The target is the molybdopterin synthase sulfur carrier subunit from Bacteroidota, and the binder is a nanobody.

Target sequence: MKTQKLKILFFGMTAEASGCRELQTDCLPTTGDLQKTLLEKFPLLKTQNFTLAVNEQVVNHGLHPLEAGDEIALLPPFSGG
Starting binder sequence: QVQLVESGGGLVQAGGSLRLSCAASGSISSFEGMGWYRQAPGKQRELVATIILGRYKAYADSVKGRFTISRDNAKNTVYLQMNSLKPEDTAVYYCRHALGVYDDSPHYWGQGTQVTVSS

In silico complex, binder last:
Amino acid sequence: MKTQKLKILFFGMTAEASGCRELQTDCLPTTGDLQKTLLEKFPLLKTQNFTLAVNEQVVNHGLHPLEAGDEIALLPPFSGG
Amino acid sequence: QVQLVESGGGLVQAGGSLRLSCAASGSISSFEGMGWYRQAPGKQRELVATIILGRYKAYADSVKGRFTISRDNAKNTVYLQMNSLKPEDTAVYYCRHALGVYDDSPHYWGQGTQVTVSS
């Protein structure tokens, strides 16, 4: 049974900035909407570089659509080498 | 120390496929990730695909839909399945293992394996 919410996972410094490793929140239309909401809820994230993954796929823009039951991870940034 | 052994490179015609393997040996002490980079002659090394924390996958735009990264955690091995190869994919492919989640974390490179795609 799919939940009506998003599951948010925090890794590395994002877990420290949010004070939690996992959170459920109301579904929002896009990754950009979600990121704005998370930055409002956890202001310390504003000082962190992080990347979002939706259902284990890294996304690099704020227009990725979200659906109820999606799992979103806040990851440390990639090393570009 | 971590040692990385790449295999699977070679010469293939455009449209063909290759599967690269990178076996890591030694102690793995962090989660940042394993992945593949490539360097074509006269160009800078660039990210191709990475798998982070054993789960989260990222791809360069130029390879999305054609390449798939995967990891066998039991064997500490990362694979790059390369389909629909193009001449512009010609490069030396390097495996990378990073020991931490931050840019200043130690990391290791393999010696590279040549991939050549003929037109």
């Amino acid at each position: 049974m799919k939940t009506q919410k998003l599951k948010i996972l925090f890794f590395g410094m994002t877990a420290e900035a949010s004070g939690c490793r996992e959170l459920q929140t109301d579904c929002l239309p896009t990754t950009g909407d979600l990121q704005k909401t998370l930055l409002e809820k956890f202001p310390l994230l504003k000082t962190q570089n992080f990347t979002l993954a939706v259902n284990e796929q890294v996304v690099n823009h704020g227009l990725h659509p979200l659906e109820a039951g999606d799992e979103i991870a806040l990851l440390p940034p990639f090393s570009g080498g | 120390q971590v040692q990385l052994v790449e295999s699977g490179g070679g010469l293939v015609q455009a449209g063909g496929s290759l599967r690269l393997s990178c076996a890591a040996s030694g102690s793995i002490s962090s989660f940042e990730g394993m992945g593949w980079y490539r360097q074509a002659p006269g160009k800078q090394r660039e990210l191709v695909a990475t798998i982070i924390l054993g789960r989260y996958k990222a791809y360069a735009d130029s390879v999305k839909g054609r390449f798939t990264i995967s990891r066998d955690n039991a064997k500490n091995t990362v694979y790059l399945q390369m389909n629909s190869l193009k001449p512009e994919d010609t490069a030396v492919y390097y495996c990378r293992h990073a020991l931490g989640v931050y840019d200043d974390s130690p990391h290791y490179w393999g010696q590279g394996t040549q991939v050549t795609v003929s037109s």

All structures here are computed, and whether a change raises, lowers or preserves binding was also judged by computation, not measured. Residues are numbered sequentially along each chain.

The first variant is L53R/R96K. Per the computation, L53R/R96K appears to compromise binding, so the start remains the incumbent. In the start, binder L53 in CDR2 packs against target F11, while binder R96 in CDR3 only grazes target S79. The variant has no reliable modelled pose, so its new contacts are unknown. A likely problem is L53R, which brings a charged side chain to a nonpolar phenylalanine; R96K at least keeps its positive charge.

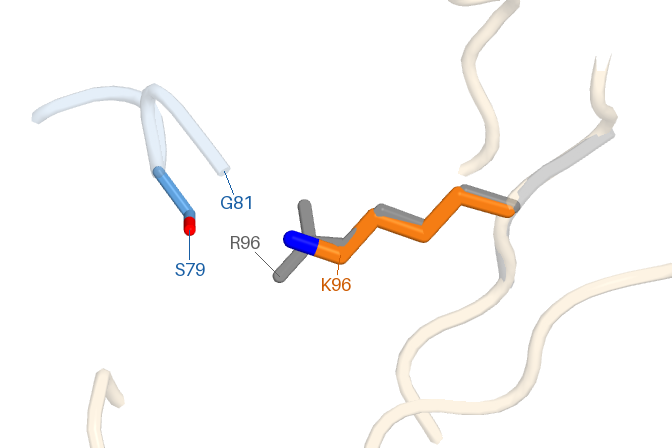
Close-up of R96K laid onto the earlier design's pose, near target S79 and G81, with the old side chain gray, the new one orange and the target's residues blue. Only one of the repeated predictions is pictured each time, with dashes for its possible hydrogen bonds; only those that persist from model to model count as bonds in the text.

Next comes L53I/A58P/Y59D, three mutations in CDR2. Note: L53I/A58P/Y59D is expected to weaken the complex with the target, and the incumbent stays. Before the change, binder L53 sits on target F11, A58 packs on target V58 and F78, and Y59 lightly touches target Q57. The model does not settle on a dependable arrangement afterwards. Proline restricts the backbone, so A58P may disturb the neighboring K57, whose backbone hydrogen-bonds with the backbones of target E56 and V58. The three effects cannot be separated.

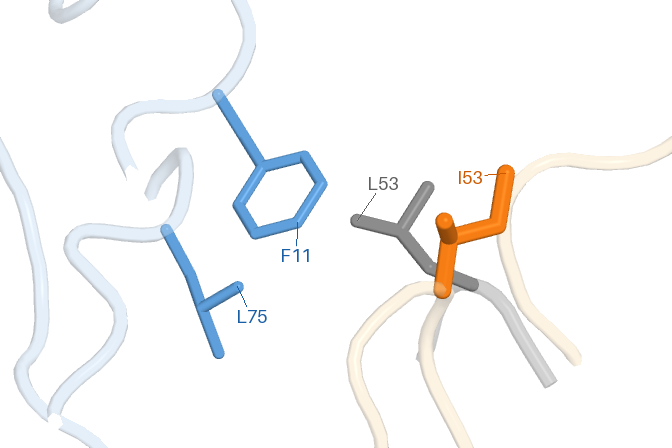
Close-up of L53I laid onto the earlier design's pose, with target F11 and L75.

The third variant is I52L/Y56F, again in CDR2. I52L/Y56F leaves the predicted hold of the binder on the target, versus the incumbent, tighter, and both mutations are carried forward. L52 still packs on target F78, as I52 did. F56 keeps the whole neighborhood of Y56: target F11, A53, E56, A73 and L75. Y56F removes a polar hydroxyl from mostly nonpolar surroundings, which may help. Elsewhere, binder Y102 in CDR3 also gains packing on target P76. The pair was tested together, so neither mutation earns the credit alone.

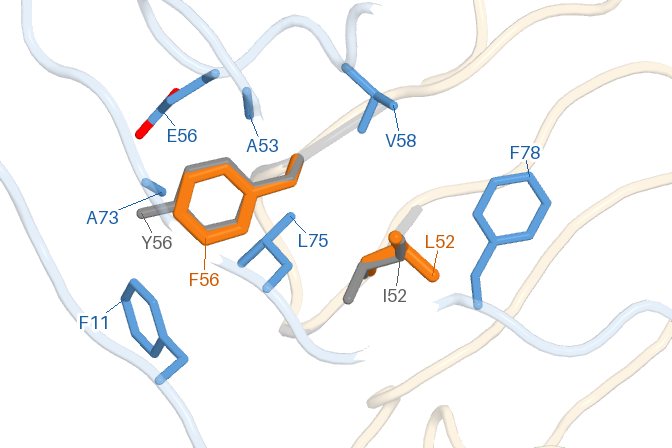
Close-up of I52L and Y56F, with target F11, A53, E56, V58, A73, L75 and F78.

Now F56M/D103N, one mutation in CDR2 and one in CDR3. Per the computation, F56M/D103N appears to compromise binding badly, and the incumbent is unchanged. F56 had been resting on target F11, A53, E56, A73 and L75, while the backbone of binder D103 hydrogen-bonded to target S79. What replaces these contacts cannot be read from an uncertain pose. Methionine is nonpolar but not aromatic, so it probably fills the F56 site less well. D103N removes a negative charge, and its share of the loss is unknown.

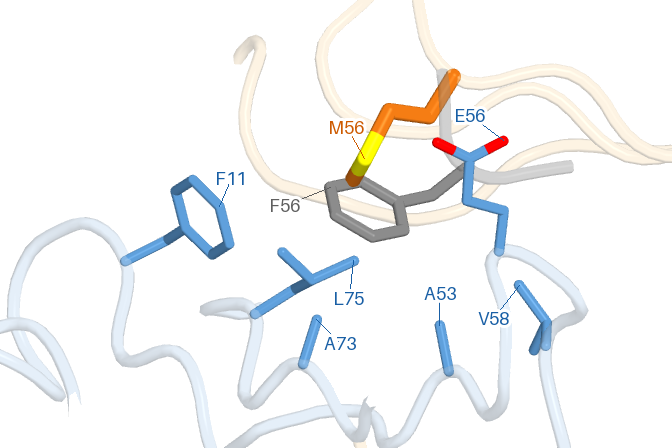
Close-up of F56M, with target F11, A53, E56, V58, A73 and L75.

L53Q/F56L changes two CDR2 residues that both touch target F11. Note: L53Q/F56L is expected to weaken the complex with the target greatly, so the incumbent holds. L53 packs on F11 alone, whereas F56 also reaches target A53, E56, A73 and L75. No trustworthy picture of the new contacts emerges. The likely cost is poorer nonpolar packing: glutamine is polar, and leucine is smaller than phenylalanine and lacks its ring.

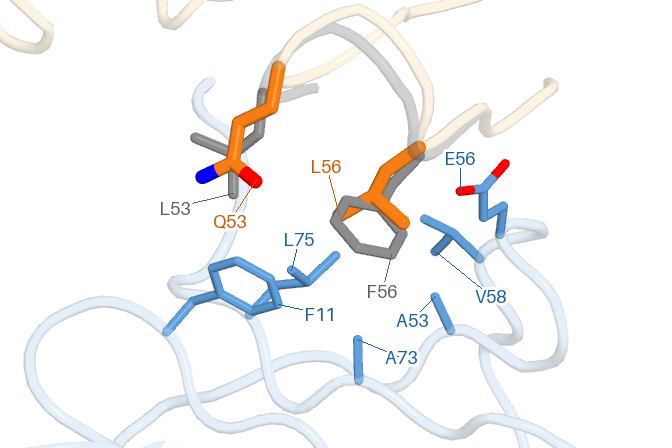
Close-up of L53Q and F56L laid onto the earlier design's pose, with target F11, A53, E56, V58, A73 and L75.

F56L returns in F56L/A58S, this time with a different partner. F56L/A58S leaves the predicted hold of the binder on the target, versus the incumbent, much looser, and it is set aside. The incumbent's F56 covers target F11, A53, E56, A73 and L75, and its A58 packs on target V58 and F78. The variant's own contacts remain unresolved. Leucine again gives up the aromatic ring, while serine adds a polar hydroxyl near two nonpolar residues; either could plausibly hurt.

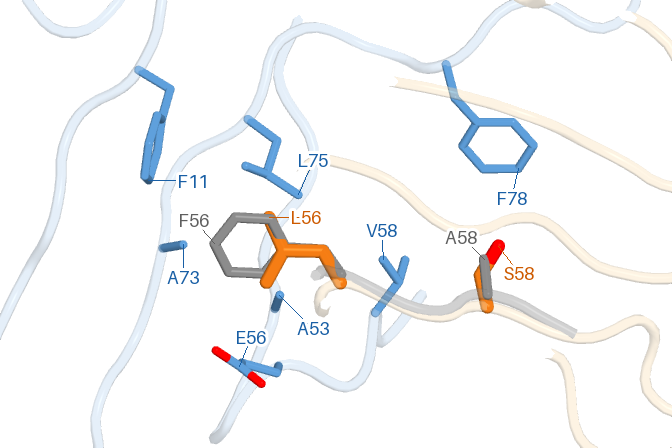
Close-up of F56L and A58S laid onto the earlier design's pose, with target F11, A53, E56, V58, A73, L75 and F78.

The next variant, R55K/R96I/D103T, leaves F56 alone. Per the computation, R55K/R96I/D103T appears to compromise binding severely, and the incumbent survives. Binder R55 in CDR2 forms salt bridges with target E56 and E71. In CDR3, the R96 side chain hydrogen-bonds to target S79, including its backbone, and the D103 backbone also bonds to S79. The new pose is too uncertain to show what survives. Isoleucine's side chain cannot hydrogen-bond, so R96I probably costs those links to S79. R55K keeps the positive charge, so charge loss cannot be the problem there.

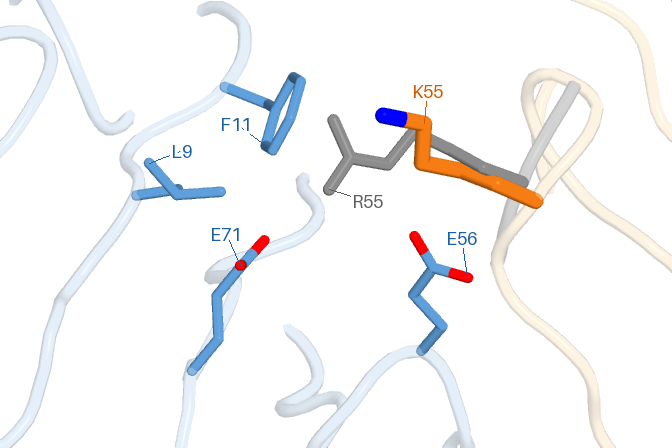
Close-up of R55K, with target L9, F11, E56 and E71.

F56W/K57P/Y102F tries a larger aromatic residue at position 56. Note: F56W/K57P/Y102F is expected to weaken the complex with the target by a wide margin, so nothing changes in the incumbent. F56 was packed on target F11, A53, E56, A73 and L75; the K57 backbone was paired with the backbones of target E56 and V58; and Y102 lay against target M13 and P76. Their replacements have no firm modelled placement. Proline constrains the backbone and lacks its N–H, so K57P may well disrupt that pairing. Whether tryptophan is too large cannot be isolated.

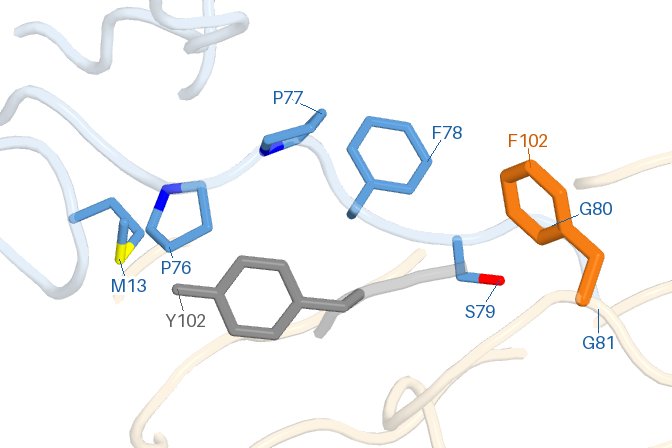
Close-up of Y102F laid onto the earlier design's pose, with target M13, P76, P77, F78, S79, G80 and G81.

L53T/F56M/R96M follows, with two mutations in CDR2 and one in CDR3. L53T/F56M/R96M leaves the predicted hold of the binder on the target, versus the incumbent, far looser, and it is dropped. The contacts at stake are L53 on target F11, F56 on F11, A53, E56, A73 and L75, and the R96 side chain's hydrogen bonds to S79. The model gives no clear view of their fate. Methionine carries no charge and cannot replace arginine's hydrogen bonding, which may add to weaker packing in CDR2.

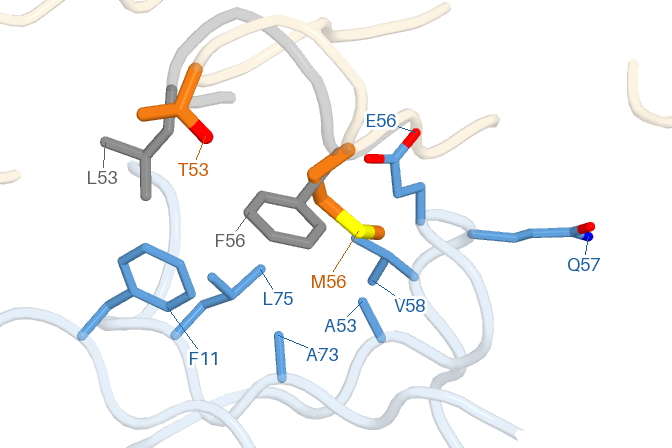
Close-up of L53T and F56M laid onto the earlier design's pose, with target F11, A53, E56, Q57, V58, A73 and L75.

Now L52F/L53I/R55Y, all in CDR2. Per the computation, L52F/L53I/R55Y appears to compromise binding, and the incumbent remains. L52 packs on target F78, L53 on target F11, and R55 makes salt bridges with target E56 and E71. The pose after mutation is not dependable. Still, tyrosine lacks arginine's positive charge, so it cannot form those salt bridges, which is a probable part of the loss. L52F and L53I remain nonpolar, and their effects are hidden within the combination.

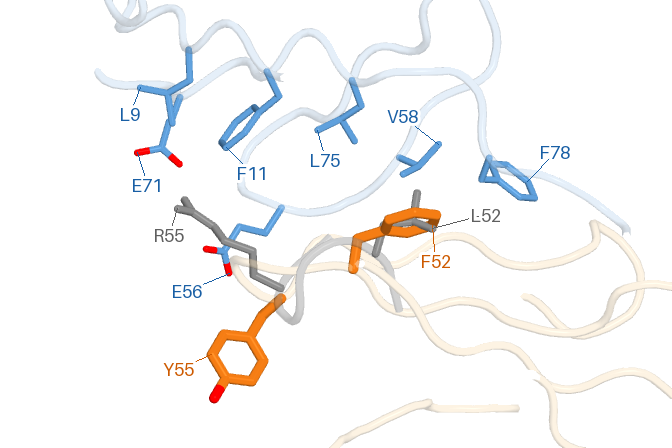
Close-up of L52F and R55Y laid onto the earlier design's pose, with target L9, F11, E56, V58, E71, L75 and F78.

D103Y is a single mutation in CDR3. Note: D103Y is expected to strengthen the complex with the target, and it joins the incumbent. Because it is made alone, the gain belongs to this change. The contacts do not readily explain it: the D103 backbone's hydrogen bond to target S79 disappears, and Y103 only skims target G81. Tyrosine replaces a negative charge with a large aromatic ring, which may suit this region better, but that is a tentative reading.

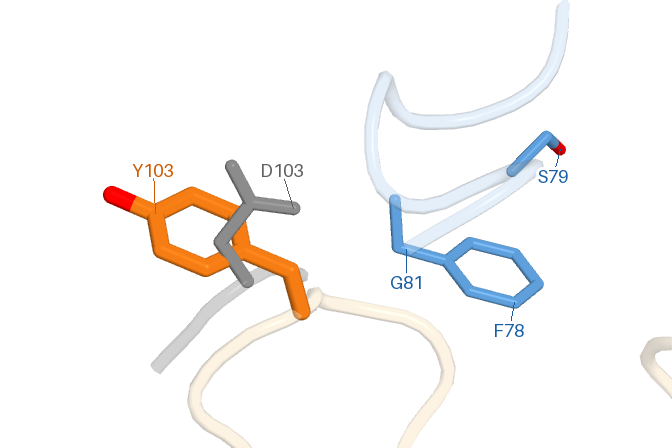
Close-up of D103Y, with target F78, S79 and G81.

S30D/K57N/V101L spreads its mutations over all three CDRs. S30D/K57N/V101L leaves the predicted hold of the binder on the target, versus the incumbent, looser, so it is not adopted. Here the pose is clear, yet the contacts look preserved. N57 keeps the backbone pairing with target E56 and V58, L101 still packs on target P76, and position 30 has no steady contact before or after. The contacts therefore do not explain the loss. One possibility is charge: S30D adds a negative and K57N removes a positive, against a target site containing E56 and E71.

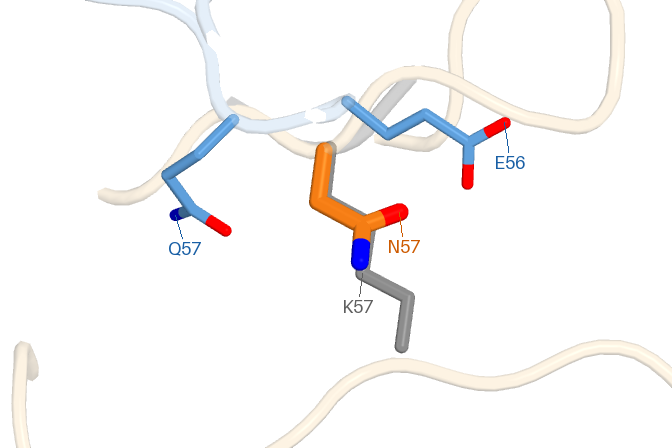
Close-up of K57N, with target E56 and Q57.

L52F/K57L/Y102D puts an acid into CDR3 alongside two CDR2 mutations. Per the computation, L52F/K57L/Y102D appears to compromise binding heavily, and the incumbent stands. L52 had packed on target F78, and the K57 backbone had paired with target E56 and V58. Y102 packed on target M13, P76 and P77, with its side chain hydrogen-bonded to M13's backbone. The new interface cannot be described with confidence. Aspartate is smaller and charged, so it is probably a poor substitute for tyrosine beside these nonpolar residues.

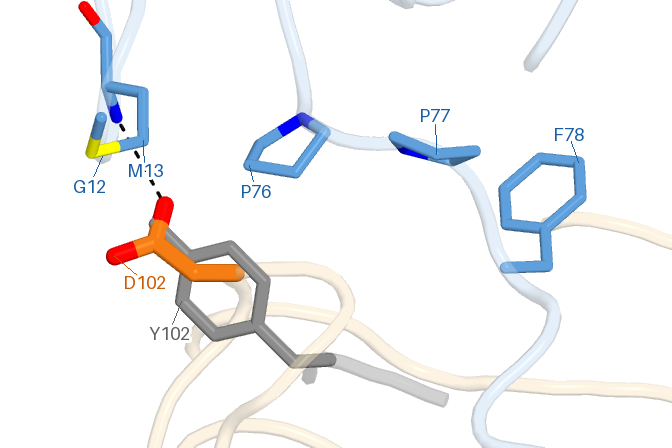
Close-up of Y102D, with target G12, M13, P76, P77 and F78.

F56Y/K57T restores the original tyrosine at position 56 and changes its neighbor. Note: F56Y/K57T is expected to weaken the complex with the target substantially, and the incumbent keeps F56. That ring packs on target F11, A53, E56, A73 and L75, while the K57 backbone pairs with E56 and V58. No firm contacts can be assigned to the variant. Returning a polar hydroxyl to mostly nonpolar surroundings may be unfavorable, in keeping with the earlier gain that included Y56F. K57T could also contribute.

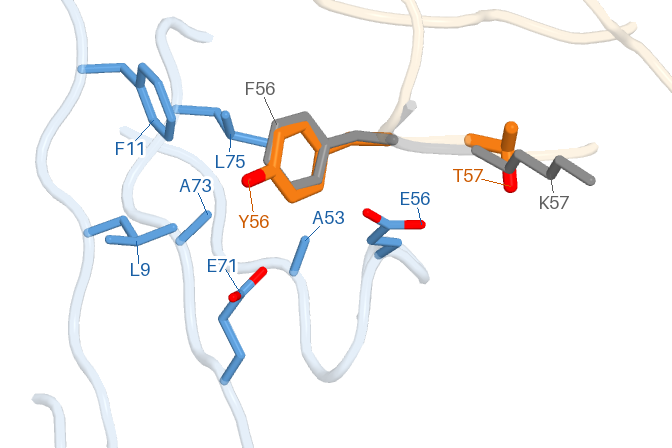
Close-up of F56Y and K57T, with target L9, F11, A53, E56, E71, A73 and L75.

F56Q/Y103S replaces two aromatic residues with polar ones. F56Q/Y103S leaves the predicted hold of the binder on the target, versus the incumbent, very much looser, and it goes no further. F56 spans target F11, A53, E56, A73 and L75; Y103 has only a faint contact with target G81. The mutated side chains have no settled modelled position. Glutamine is polar and has no ring, so it probably suits the nonpolar patch poorly. The contribution of Y103S cannot be separated.

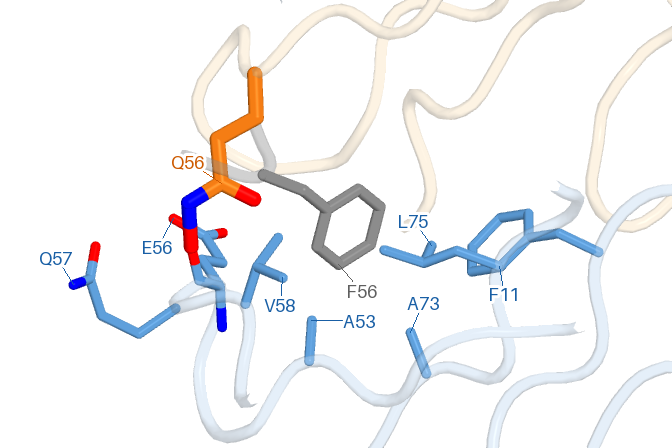
Close-up of F56Q, with target F11, A53, E56, Q57, V58, A73 and L75.

G33A/V101L/Y102S combines one CDR1 mutation with two in CDR3. Per the computation, G33A/V101L/Y102S appears to boost binding greatly, and all three mutations enter the incumbent. L101 keeps V101's packing on target P76, adds F78, and gains a backbone-to-backbone hydrogen bond with S79. S102 gives up Y102's contacts with M13 and P76, leaving a slight touch on P77. Meanwhile, the side chain of binder Y37 hydrogen-bonds to the backbone of target G80, and Y103 now packs on S79 and G80. Position 33 makes no steady contact. Smaller S102 may let CDR3 settle differently, but the three mutations are not separated.

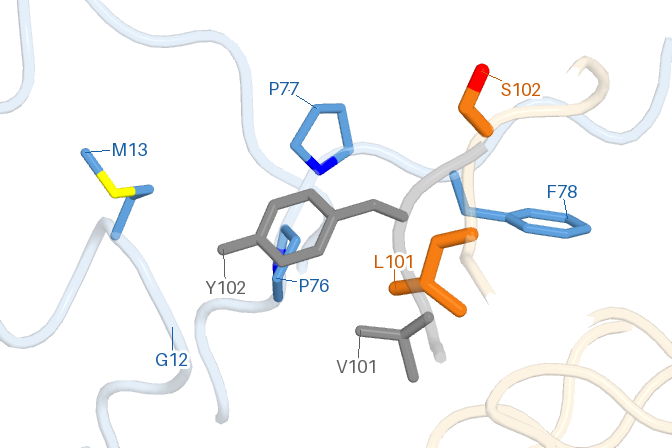
Close-up of V101L and Y102S, with target G12, M13, P76, P77 and F78.

This variant is the overall best. It carries G33A, I52L, Y56F, V101L, Y102S and D103Y, and is predicted to bind far better than the start.

Final binder sequence: QVQLVESGGGLVQAGGSLRLSCAASGSISSFEAMGWYRQAPGKQRELVATILLGRFKAYADSVKGRFTISRDNAKNTVYLQMNSLKPEDTAVYYCRHALGLSYDSPHYWGQGTQVTVSS

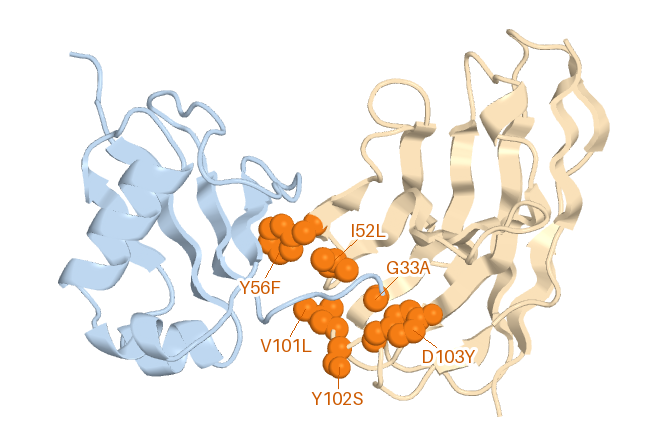
The whole final complex, with the target pale blue, the binder pale orange, and the side chains that differ from the start shown as orange spheres.

What does this target want from a binder? The predictions favor a nonpolar CDR2 centered on F56, against target F11, A53, A73 and L75. Every replacement tried for F56 falls in a much weaker variant, though always with other mutations. Keep L53 on F11 and L52 on F78; the alternatives tried after L52 was adopted, like all those at 53, appear only in losing combinations.

Beside this patch, the predictions favor arginine at 55, facing the acids E56 and E71. They also favor keeping K57, whose backbone pairs with E56 and V58, although K57N shows that preserving this pairing does not guarantee a good result. A small alanine at 58 is the safer choice over proline or serine, again with the doubt that comes from combined mutations.

Along the target's P76–G81 stretch, the best design uses L101 on P76 and F78, Y103 on S79, G80 and G81, and Y37 on G80. D103Y has support on its own; V101L does not, since it also occurs in a losing variant. Serine at 102 belongs to the successful combination, while phenylalanine and aspartate there occur in losing ones. R96 is best left alone, though its role is unsettled. Above all, avoid placing polar or charged side chains against the nonpolar patch, or giving up the positive charge that faces E56 and E71.